# Reading a nanobody interface with S-adenosylmethionine decarboxylase

The starting design is a nanobody whose binding loops, the CDRs, rest against a largely helical face of S-adenosylmethionine decarboxylase proenzyme. All structures and binding effects here are computed, not measured.

Target sequence: MTNALGRHVLLEFYGCPPETLTSTDYVEDVLVGAARVSNAHIVNHLFHQFLPYGVSGVVVIEESHYTIHTWPEHGYAAIDLFTCSDDVDVEVAIQYLKDHFKPSKIEKVEVDRGVNFKLEAV

Starting nanobody: QVQLVESGGGSVQAGGSLRLSCAASGSTSSIRTVGWFRQAPGKEREGVAALDWEGGGAYYANSVKGRFTVSLDNAKNTVYLQMNSLKPEDTALYYCAADTPRYFGGFRPEDYDYWGQGTQVTVSA

A model of the two together, with the target as the first chain:
């Protein structure tokens, strides 16, 4: 077990149908849904539509945050799932995102955050 | 308004199977999510499974993954929970619940507006 403050999962979604990545309403629906299904507590969210394409968004959760940026023209989304709590089921969130953005290929990198803290002996 | 009626509970020995039914009526076109919840004596109500009413996508709590399966019969407006390889710790009052907001409902009981009355499942050693 690492002595980390948080777990940060970086997702590369390739080969997504562009229609799943284009609408701010749909991208919000999916990322908020991923937070809810993973047992996170939503504090707030904000999503922005770019011209000519693309959505950037954040769902702030009590346990940290989920973020996304989409490139519909490439069928690609970059997704961050960051949590400080073991009660948040990141794997369910990933499955929910896969079901709704429908990537043909996924890459995942997990990063422990806050790992340089040391417990001092008394 | 949505009304939910559970059925199919009962007693079974460990390792056995049961299938619960949740019949929905009323404004069923407004349903986004149907969730299955359970409450064991002395414990909080916990989410077991959640189903997207339109798309049929299903999600499970870790304690039941691989043993429980949720399905929908659109013609009957009925959601099923197939419970296999049952364990004594699965003993609980089982509820179905429906959520109508645009977002998927998840596993939090407080996010669901409509509830059935529950059906008892008892698993003996």
């Amino acid at each position: 077990m690492t002595n980390a403050l948080g777990r940060h999962v970086l997702l590369e979604f390739y080969g997504c149908p562009p229609e799943t990545l284009t609408s701010t309403d749909y991208v919000e629906d999916v990322l908020v849904g991923a937070a809810r299904v993973s047992n996170a507590h939503i504090v707030n969210h904000l999503f922005h539509q770019f011209l000519p394409y693309g959505v950037s968004g954040v769902v702030v959760i009590e346990e940290s945050h989920y973020t996304i940026h989409t490139w519909p023209e490439h069928g690609y989304a970059a997704i961050d799932l960051f949590t400080c709590s073991d009660d948040v089921d990141v794997e369910v969130a990933i499955q929910y995102l896969k079901d709704h953005f429908k990537p043909s290929k996924i890459e995942k990198v997990e990063v422990d955050r806050g790992v340089n803290f040391k417990l001092e002996a008394v | 308004q949505v009304q939910l009626v559970e059925s199919g509970g009962g007693s079974v020995q460990a390792g056995g199977s049961l299938r619960l039914s949740c019949a929905a009526s009323g404004s069923t076109s407004s349903i986004r999510t149907v969730g299955w919840f359970r409450q064991a004596p002395g414990k909080e109500r916990e989410g077991v499974a959640a189903l997207d009413w339109e798309g049929g996508g299903a999600y499970y709590a870790n304690s039941v993954k691989g043993r429980f399966t949720v399905s929908l019969d659109n013609a009957k407006n009925t959601v099923y929970l197939q419970m296999n390889s049952l364990k004594p710790e699965d003993t609980a009052l089982y509820y179905c619940a429906a959520d109508t907001p645009r977002y998927f409902g998840g596993f939090r009981p407080e996010d669901y507006d409509y509830w059935g009355q529950g059906t008892q499942v008892t698993v003996s050693a």

Numbering runs sequentially along each chain and follows no antibody scheme. In CDR3, Tyr103 lies across target Asp29, Val32 and Arg36, Phe104 meets target Val37 and Tyr96, and Arg108 reaches target His41. Binder Asp99 and Asp111 form salt bridges with target Arg36. CDR2's Tyr59 sits against target Val37, Gln95 and Tyr96, CDR1's Arg32 pairs with target Asp29, and framework Asn62 and Lys65 engage target Asp89.

Each mutant is made from the parent sequence, meaning the best design so far, and compared with it.

## Pro101→Ser

Problem: Explain whether the Pro101→Ser mutant gains or loses affinity for the target.

Solution: It gains predicted affinity and becomes the parent sequence. The CDR3 proline has no steady target contact, and serine only grazes target Arg36. Nearby, binder Arg102 and Tyr103 gain packing against target Asp29 and Glu28, respectively, although binder Asn62 loses its hydrogen bond to target Asp89. Removing proline's rigid ring may let the loop settle.

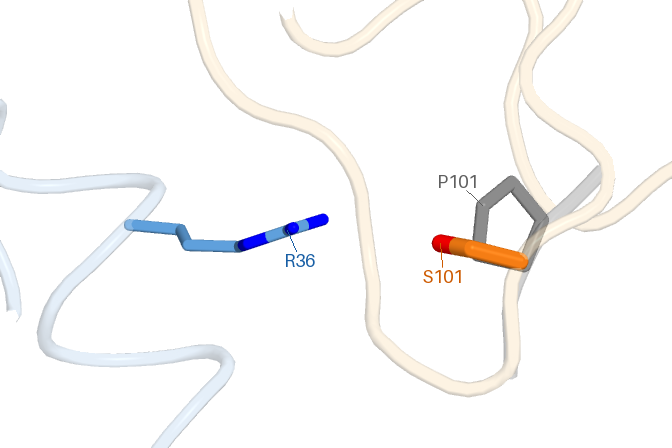
Pro101→Ser beside target Arg36, with the old side chain gray, the new one orange and target residues blue. Only one of the repeated predictions is pictured each time, with dashes for its possible hydrogen bonds; a bond that most other predictions lack is treated as absent in the text.

## Tyr59→Gln

Problem: Is binding enhanced by Tyr59→Gln?

Solution: No, predicted binding is greatly diminished. Tyrosine rests on target Val37 and Tyr96 and hydrogen-bonds to target Asp99, whereas the mutant cannot be placed reliably. Glutamine can form hydrogen bonds but probably cannot replace the ring's packing.

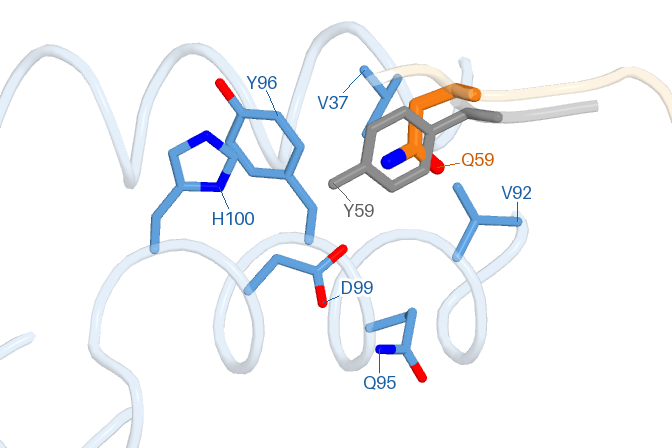
Tyr59→Gln with target Val37, Tyr96 and Asp99.

## Ser101→Arg/Tyr103→Ile

Problem: Is Ser101→Arg/Tyr103→Ile a weaker or stronger partner for the target?

Solution: Much weaker, the prediction suggests. In the parent, Tyr103 hydrogen-bonds to target Glu28 and covers target Glu28, Asp29, Val32 and Arg36. The mutant has no dependable binding geometry. Losing the ring could be responsible, as could adding positive charge near target Arg36.

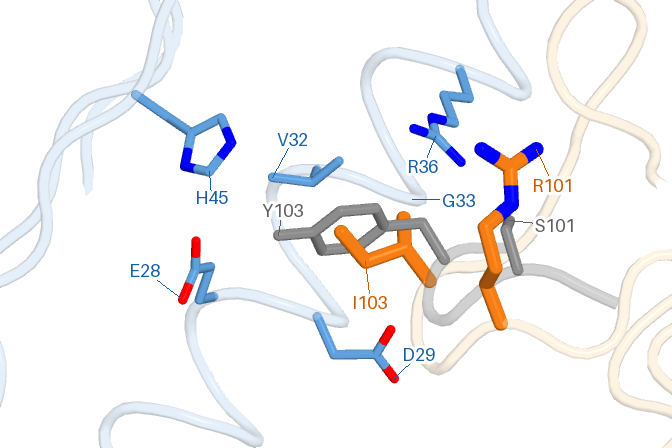
Ser101→Arg/Tyr103→Ile with target Glu28, Asp29, Val32 and Arg36.

## Tyr103→Lys

Problem: Does Tyr103→Lys make the association less stable?

Solution: Yes, the modelled association becomes far less stable. Lysine might seem suited to target Glu28 and Asp29, yet no convincing arrangement emerges. A flexible, charged chain is presumably a poor substitute for a ring that also covers target Val32 and Arg36.

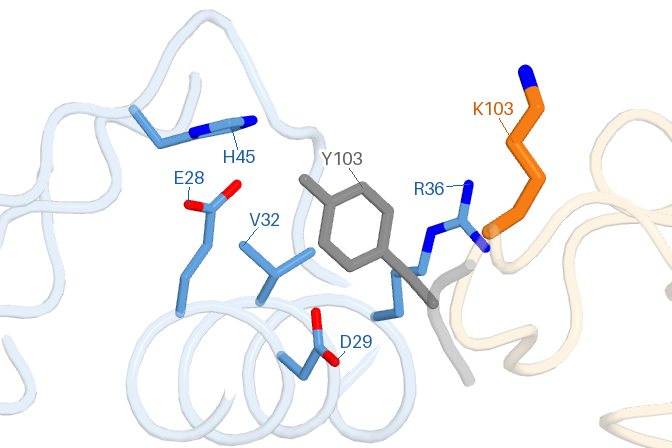
Tyr103→Lys overlaid on the parent's pose, with target Glu28, Asp29, Val32 and Arg36.

## Tyr103→Thr

Problem: Does Tyr103→Thr gain or lose affinity compared with the parent sequence?

Solution: It loses a great deal of predicted affinity. Threonine still touches target Val32 and hydrogen-bonds to target Arg36, but seems too short to reach target Glu28 and Asp29. Binder Asp99 loses its salt bridge to target Arg36, and binder Arg108 its hydrogen bonds to target Asn39. A new bond from binder Asp52 to target His100 does not compensate.

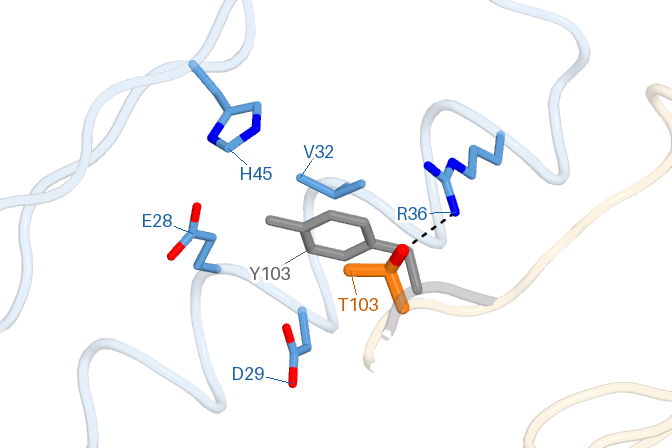
Tyr103→Thr with target Glu28, Asp29, Val32 and Arg36.

## Gly55→Arg/Asp111→Phe

Problem: Does Gly55→Arg/Asp111→Phe enhance binding?

Solution: Yes, computed binding is enhanced, and both mutations enter the parent sequence. Where glycine has no lasting contact, CDR2's Arg55 leans on target Tyr26 and forms a salt bridge with target Asp29. Binder Arg32 regains its bridge to that aspartate as binder Arg102 leaves it. In CDR3, Phe111 packs against target Arg36, which Asp111 only brushes in the preceding design. Charge pairing and an aromatic ring against arginine could both help, but their contributions cannot be separated.

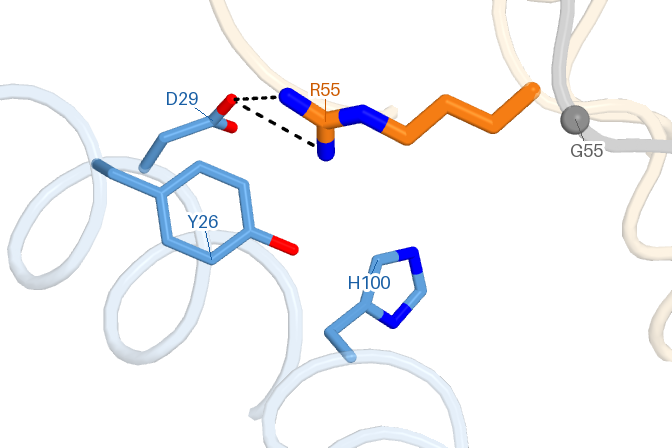
Gly55→Arg with target Tyr26, Asp29 and His100.

## Tyr103→Lys in the new parent

Problem: With Arg55 and Phe111 in the binder, does Tyr103→Lys make a weaker or stronger partner?

Solution: A far weaker one is predicted. Tyrosine's contacts are the same in this parent, and the lysine mutant again finds no trustworthy placement. The added contacts apparently cannot stand in for the ring.

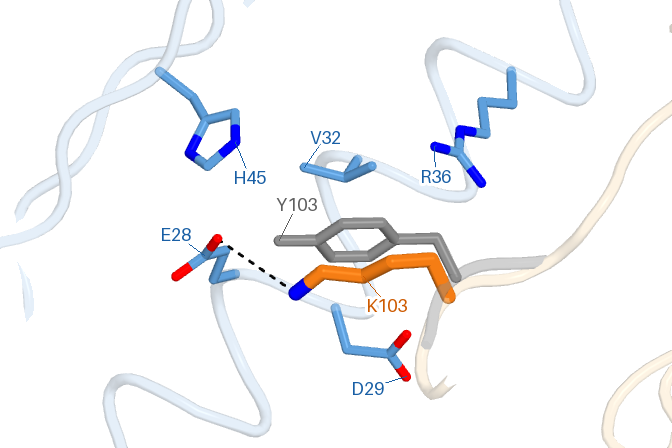
Tyr103→Lys with target Glu28, Asp29, Val32 and Arg36.

## Tyr103→Leu

Problem: Does Tyr103→Leu destabilize the association?

Solution: Yes, it is expected to be less stable. Leucine keeps the packing against target Asp29 and Val32 but gives up target Glu28 and Arg36. Binder Phe104 picks up target Asp29 and Gly33, and binder Phe107 settles against target Val37. Hydrophobic bulk seems to do only part of tyrosine's job.

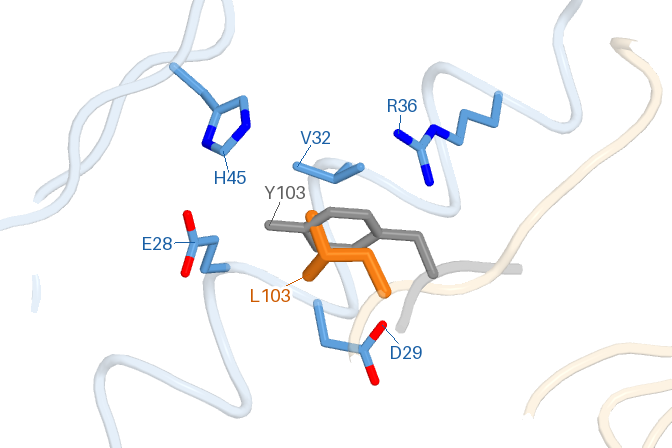
Tyr103→Leu with target Glu28, Asp29, Val32 and Arg36.

## Arg55→Ser/Tyr103→Leu

Problem: Explain whether Arg55→Ser/Tyr103→Leu gains or loses affinity.

Solution: Predicted affinity falls sharply. Serine abandons target Tyr26 and Asp29 and merely skims target His100. Leucine meets target Asp29, Val32 and Arg36 but cannot hydrogen-bond to target Glu28. The loss exceeds that from Tyr103→Leu alone, suggesting that Arg55 matters, at least alongside leucine.

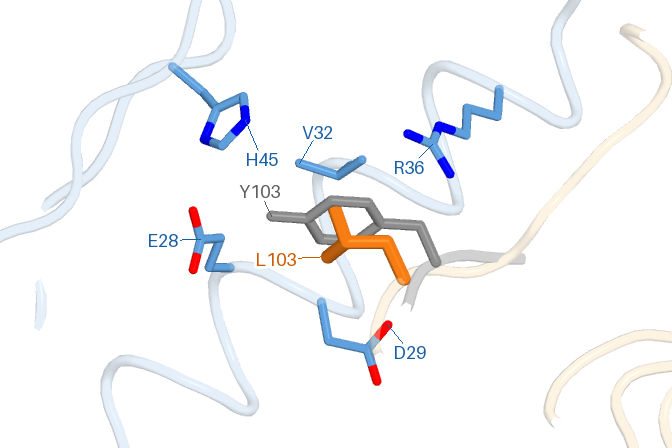
The pair's Tyr103→Leu mutation with target Glu28, Asp29, Val32 and Arg36.

## Tyr59→Trp

Problem: Is binding enhanced by Tyr59→Trp?

Solution: No, modelled binding is greatly diminished. Tryptophan retains tyrosine's contacts and adds packing against target Asp99 and His100, while binder Arg108 loses its hydrogen bonds to target Asn39. The larger ring may shift the nanobody, but the contacts do not readily explain so large a loss.

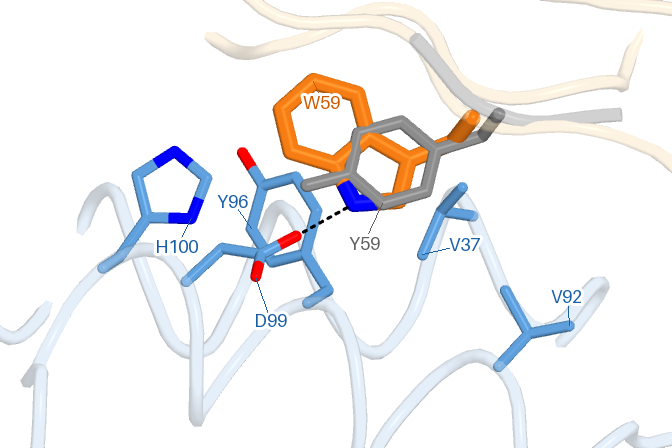
Tyr59→Trp with target Val37, Tyr96, Asp99 and His100.

## Arg32→Lys/Phe104→Leu

Problem: Is Arg32→Lys/Phe104→Leu a weaker or stronger partner?

Solution: Much weaker, by prediction, with no well-defined binding position. In the parent, Arg32 pairs with target Asp29, while Phe104 nestles against target Val37 and Tyr96 and makes a backbone hydrogen bond to target Arg36. Charge and hydrophobicity are preserved, so shape probably matters at one or both positions.

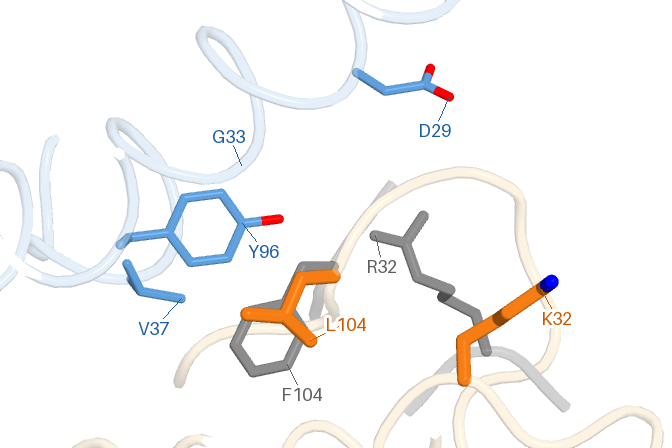
Arg32→Lys/Phe104→Leu with target Asp29, Gly33, Val37 and Tyr96.

## Arg102→Tyr

Problem: Does Arg102→Tyr make the association less stable?

Solution: Yes, computed stability drops. This CDR3 arginine forms salt bridges with target Asp25 and Glu28. Tyrosine keeps its hydrogen bond to the target Asp25 backbone and adds packing against target Asp29, but loses both bridges. This acidic patch appears to prefer a positive charge.

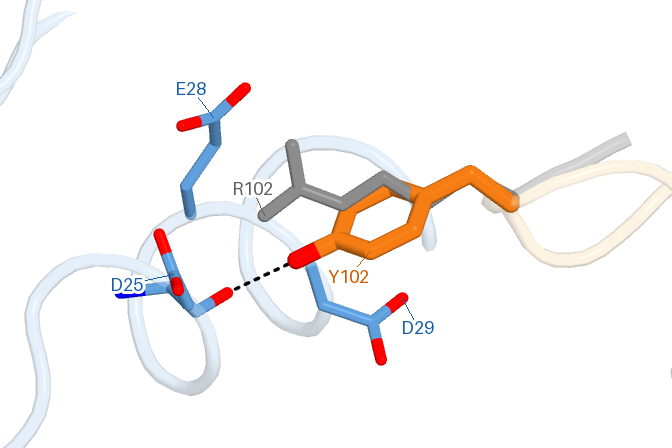
Arg102→Tyr with target Asp25, Glu28 and Asp29.

## Ser101→Arg/Gly105→Tyr

Problem: Does Ser101→Arg/Gly105→Tyr gain or lose affinity?

Solution: It is predicted to lose heavily. Both small CDR3 residues lightly touch target Arg36, and with larger replacements the nanobody's placement becomes uncertain. Crowding or charge repulsion is plausible, though neither mutation can be blamed individually.

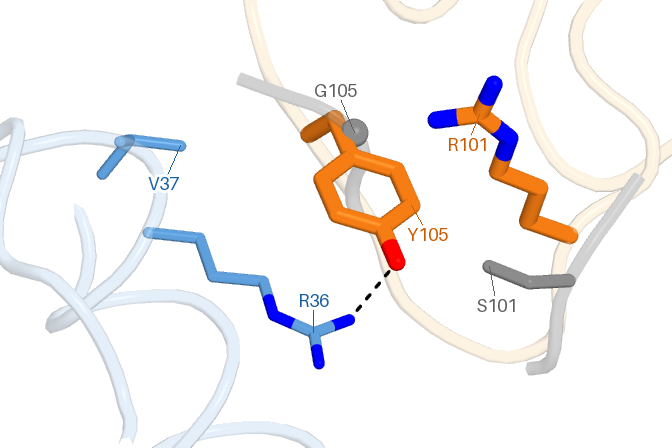
Ser101→Arg/Gly105→Tyr with target Arg36 and Val37.

## Phe107→Tyr

Problem: Does Phe107→Tyr enhance binding?

Solution: No, predicted binding is diminished. Tyrosine at this CDR3 position packs against target Val37, which phenylalanine only grazes, so the contacts leave the loss unexplained. The added hydroxyl may be costly to bury.

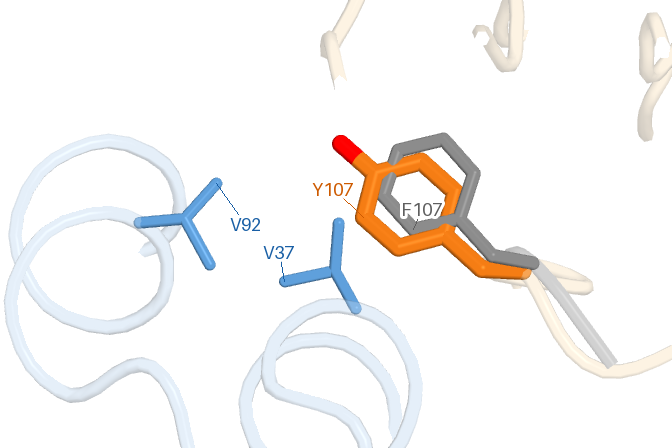
Phe107→Tyr with target Val37 and Val92.

## Gly57→Tyr

Problem: Is the Gly57→Tyr mutant a weaker or stronger partner?

Solution: Stronger, it appears from the prediction, and it becomes the parent sequence. The CDR2 glycine makes no consistent contact, whereas tyrosine lies against target Asp99 and His100 and hydrogen-bonds to the former's backbone. Binder Arg55 and Tyr59 gain hydrogen bonds to target His100, and Tyr59 also reaches target Val92. The ring seems to extend the interface while helping seat its neighbors.

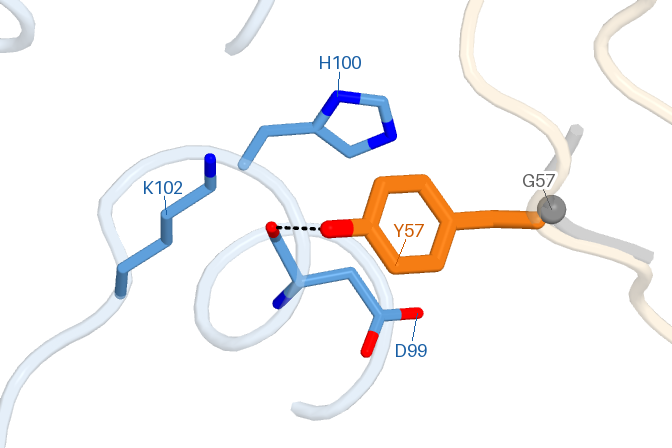
Gly57→Tyr with target Asp99, His100 and Lys102.

## Arg102→Lys

Problem: Does Arg102→Lys make the association less stable?

Solution: Yes, the modelled association becomes less stable. Lysine preserves the salt bridge to target Glu28 but loses both the bridge and the backbone hydrogen bond to target Asp25. Arginine's broad guanidinium group probably spans the two acids better than a single amine.

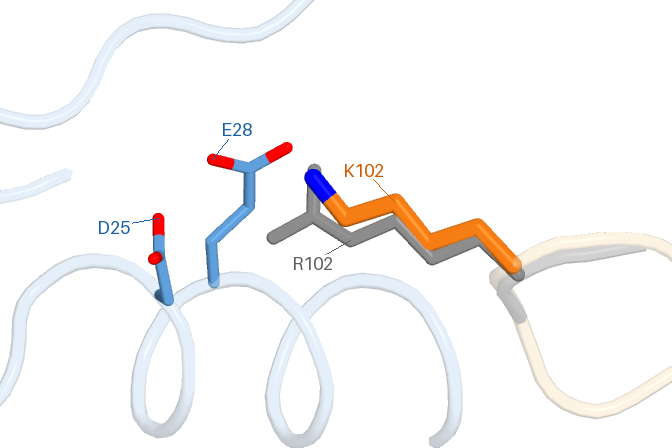
Arg102→Lys with target Asp25 and Glu28.

## What this target wants from a binder

The best design carries Gly55→Arg/Gly57→Tyr/Pro101→Ser/Asp111→Phe. It is predicted to bind far better than the starting nanobody, with a confidently modelled interface.

Final sequence: QVQLVESGGGSVQAGGSLRLSCAASGSTSSIRTVGWFRQAPGKEREGVAALDWERGYAYYANSVKGRFTVSLDNAKNTVYLQMNSLKPEDTALYYCAADTSRYFGGFRPEFYDYWGQGTQVTVSA

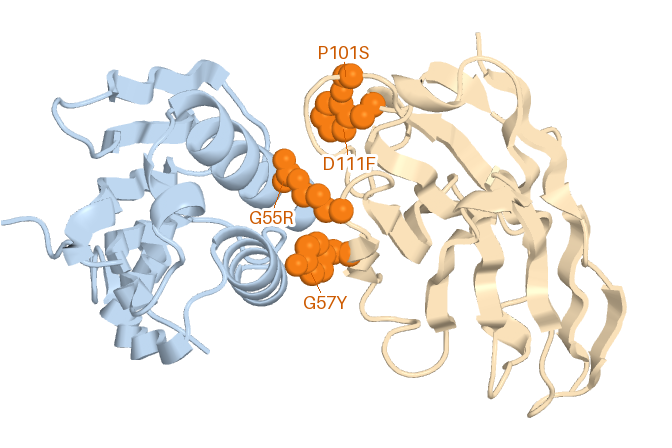
The final complex, with the target pale blue, the binder pale orange and side chains that differ from the start as orange spheres.

The predictions favor aromatic rings against the target's helices. Tyrosines at binder positions 57, 59 and 103 each combine packing with hydrogen bonding. Phenylalanines at 104 and 107 cover target Val37 and one at 111 meets target Arg36, although the evidence for 104 and 111 comes only from paired mutations.

Around these rings, the predictions favor arginines: binder Arg102 for target Asp25 and Glu28 and, less directly tested, binder Arg32 and Arg55 for target Asp29. Binder Arg108, never mutated, holds target Asn39 through His41. Serine is preferred to proline at binder position 101.

They disfavor removing the ring at binder position 59 or 103, enlarging 59 to tryptophan, adding a hydroxyl at 107, replacing Arg102 even with lysine, and putting bulky residues at 101 and 105 together.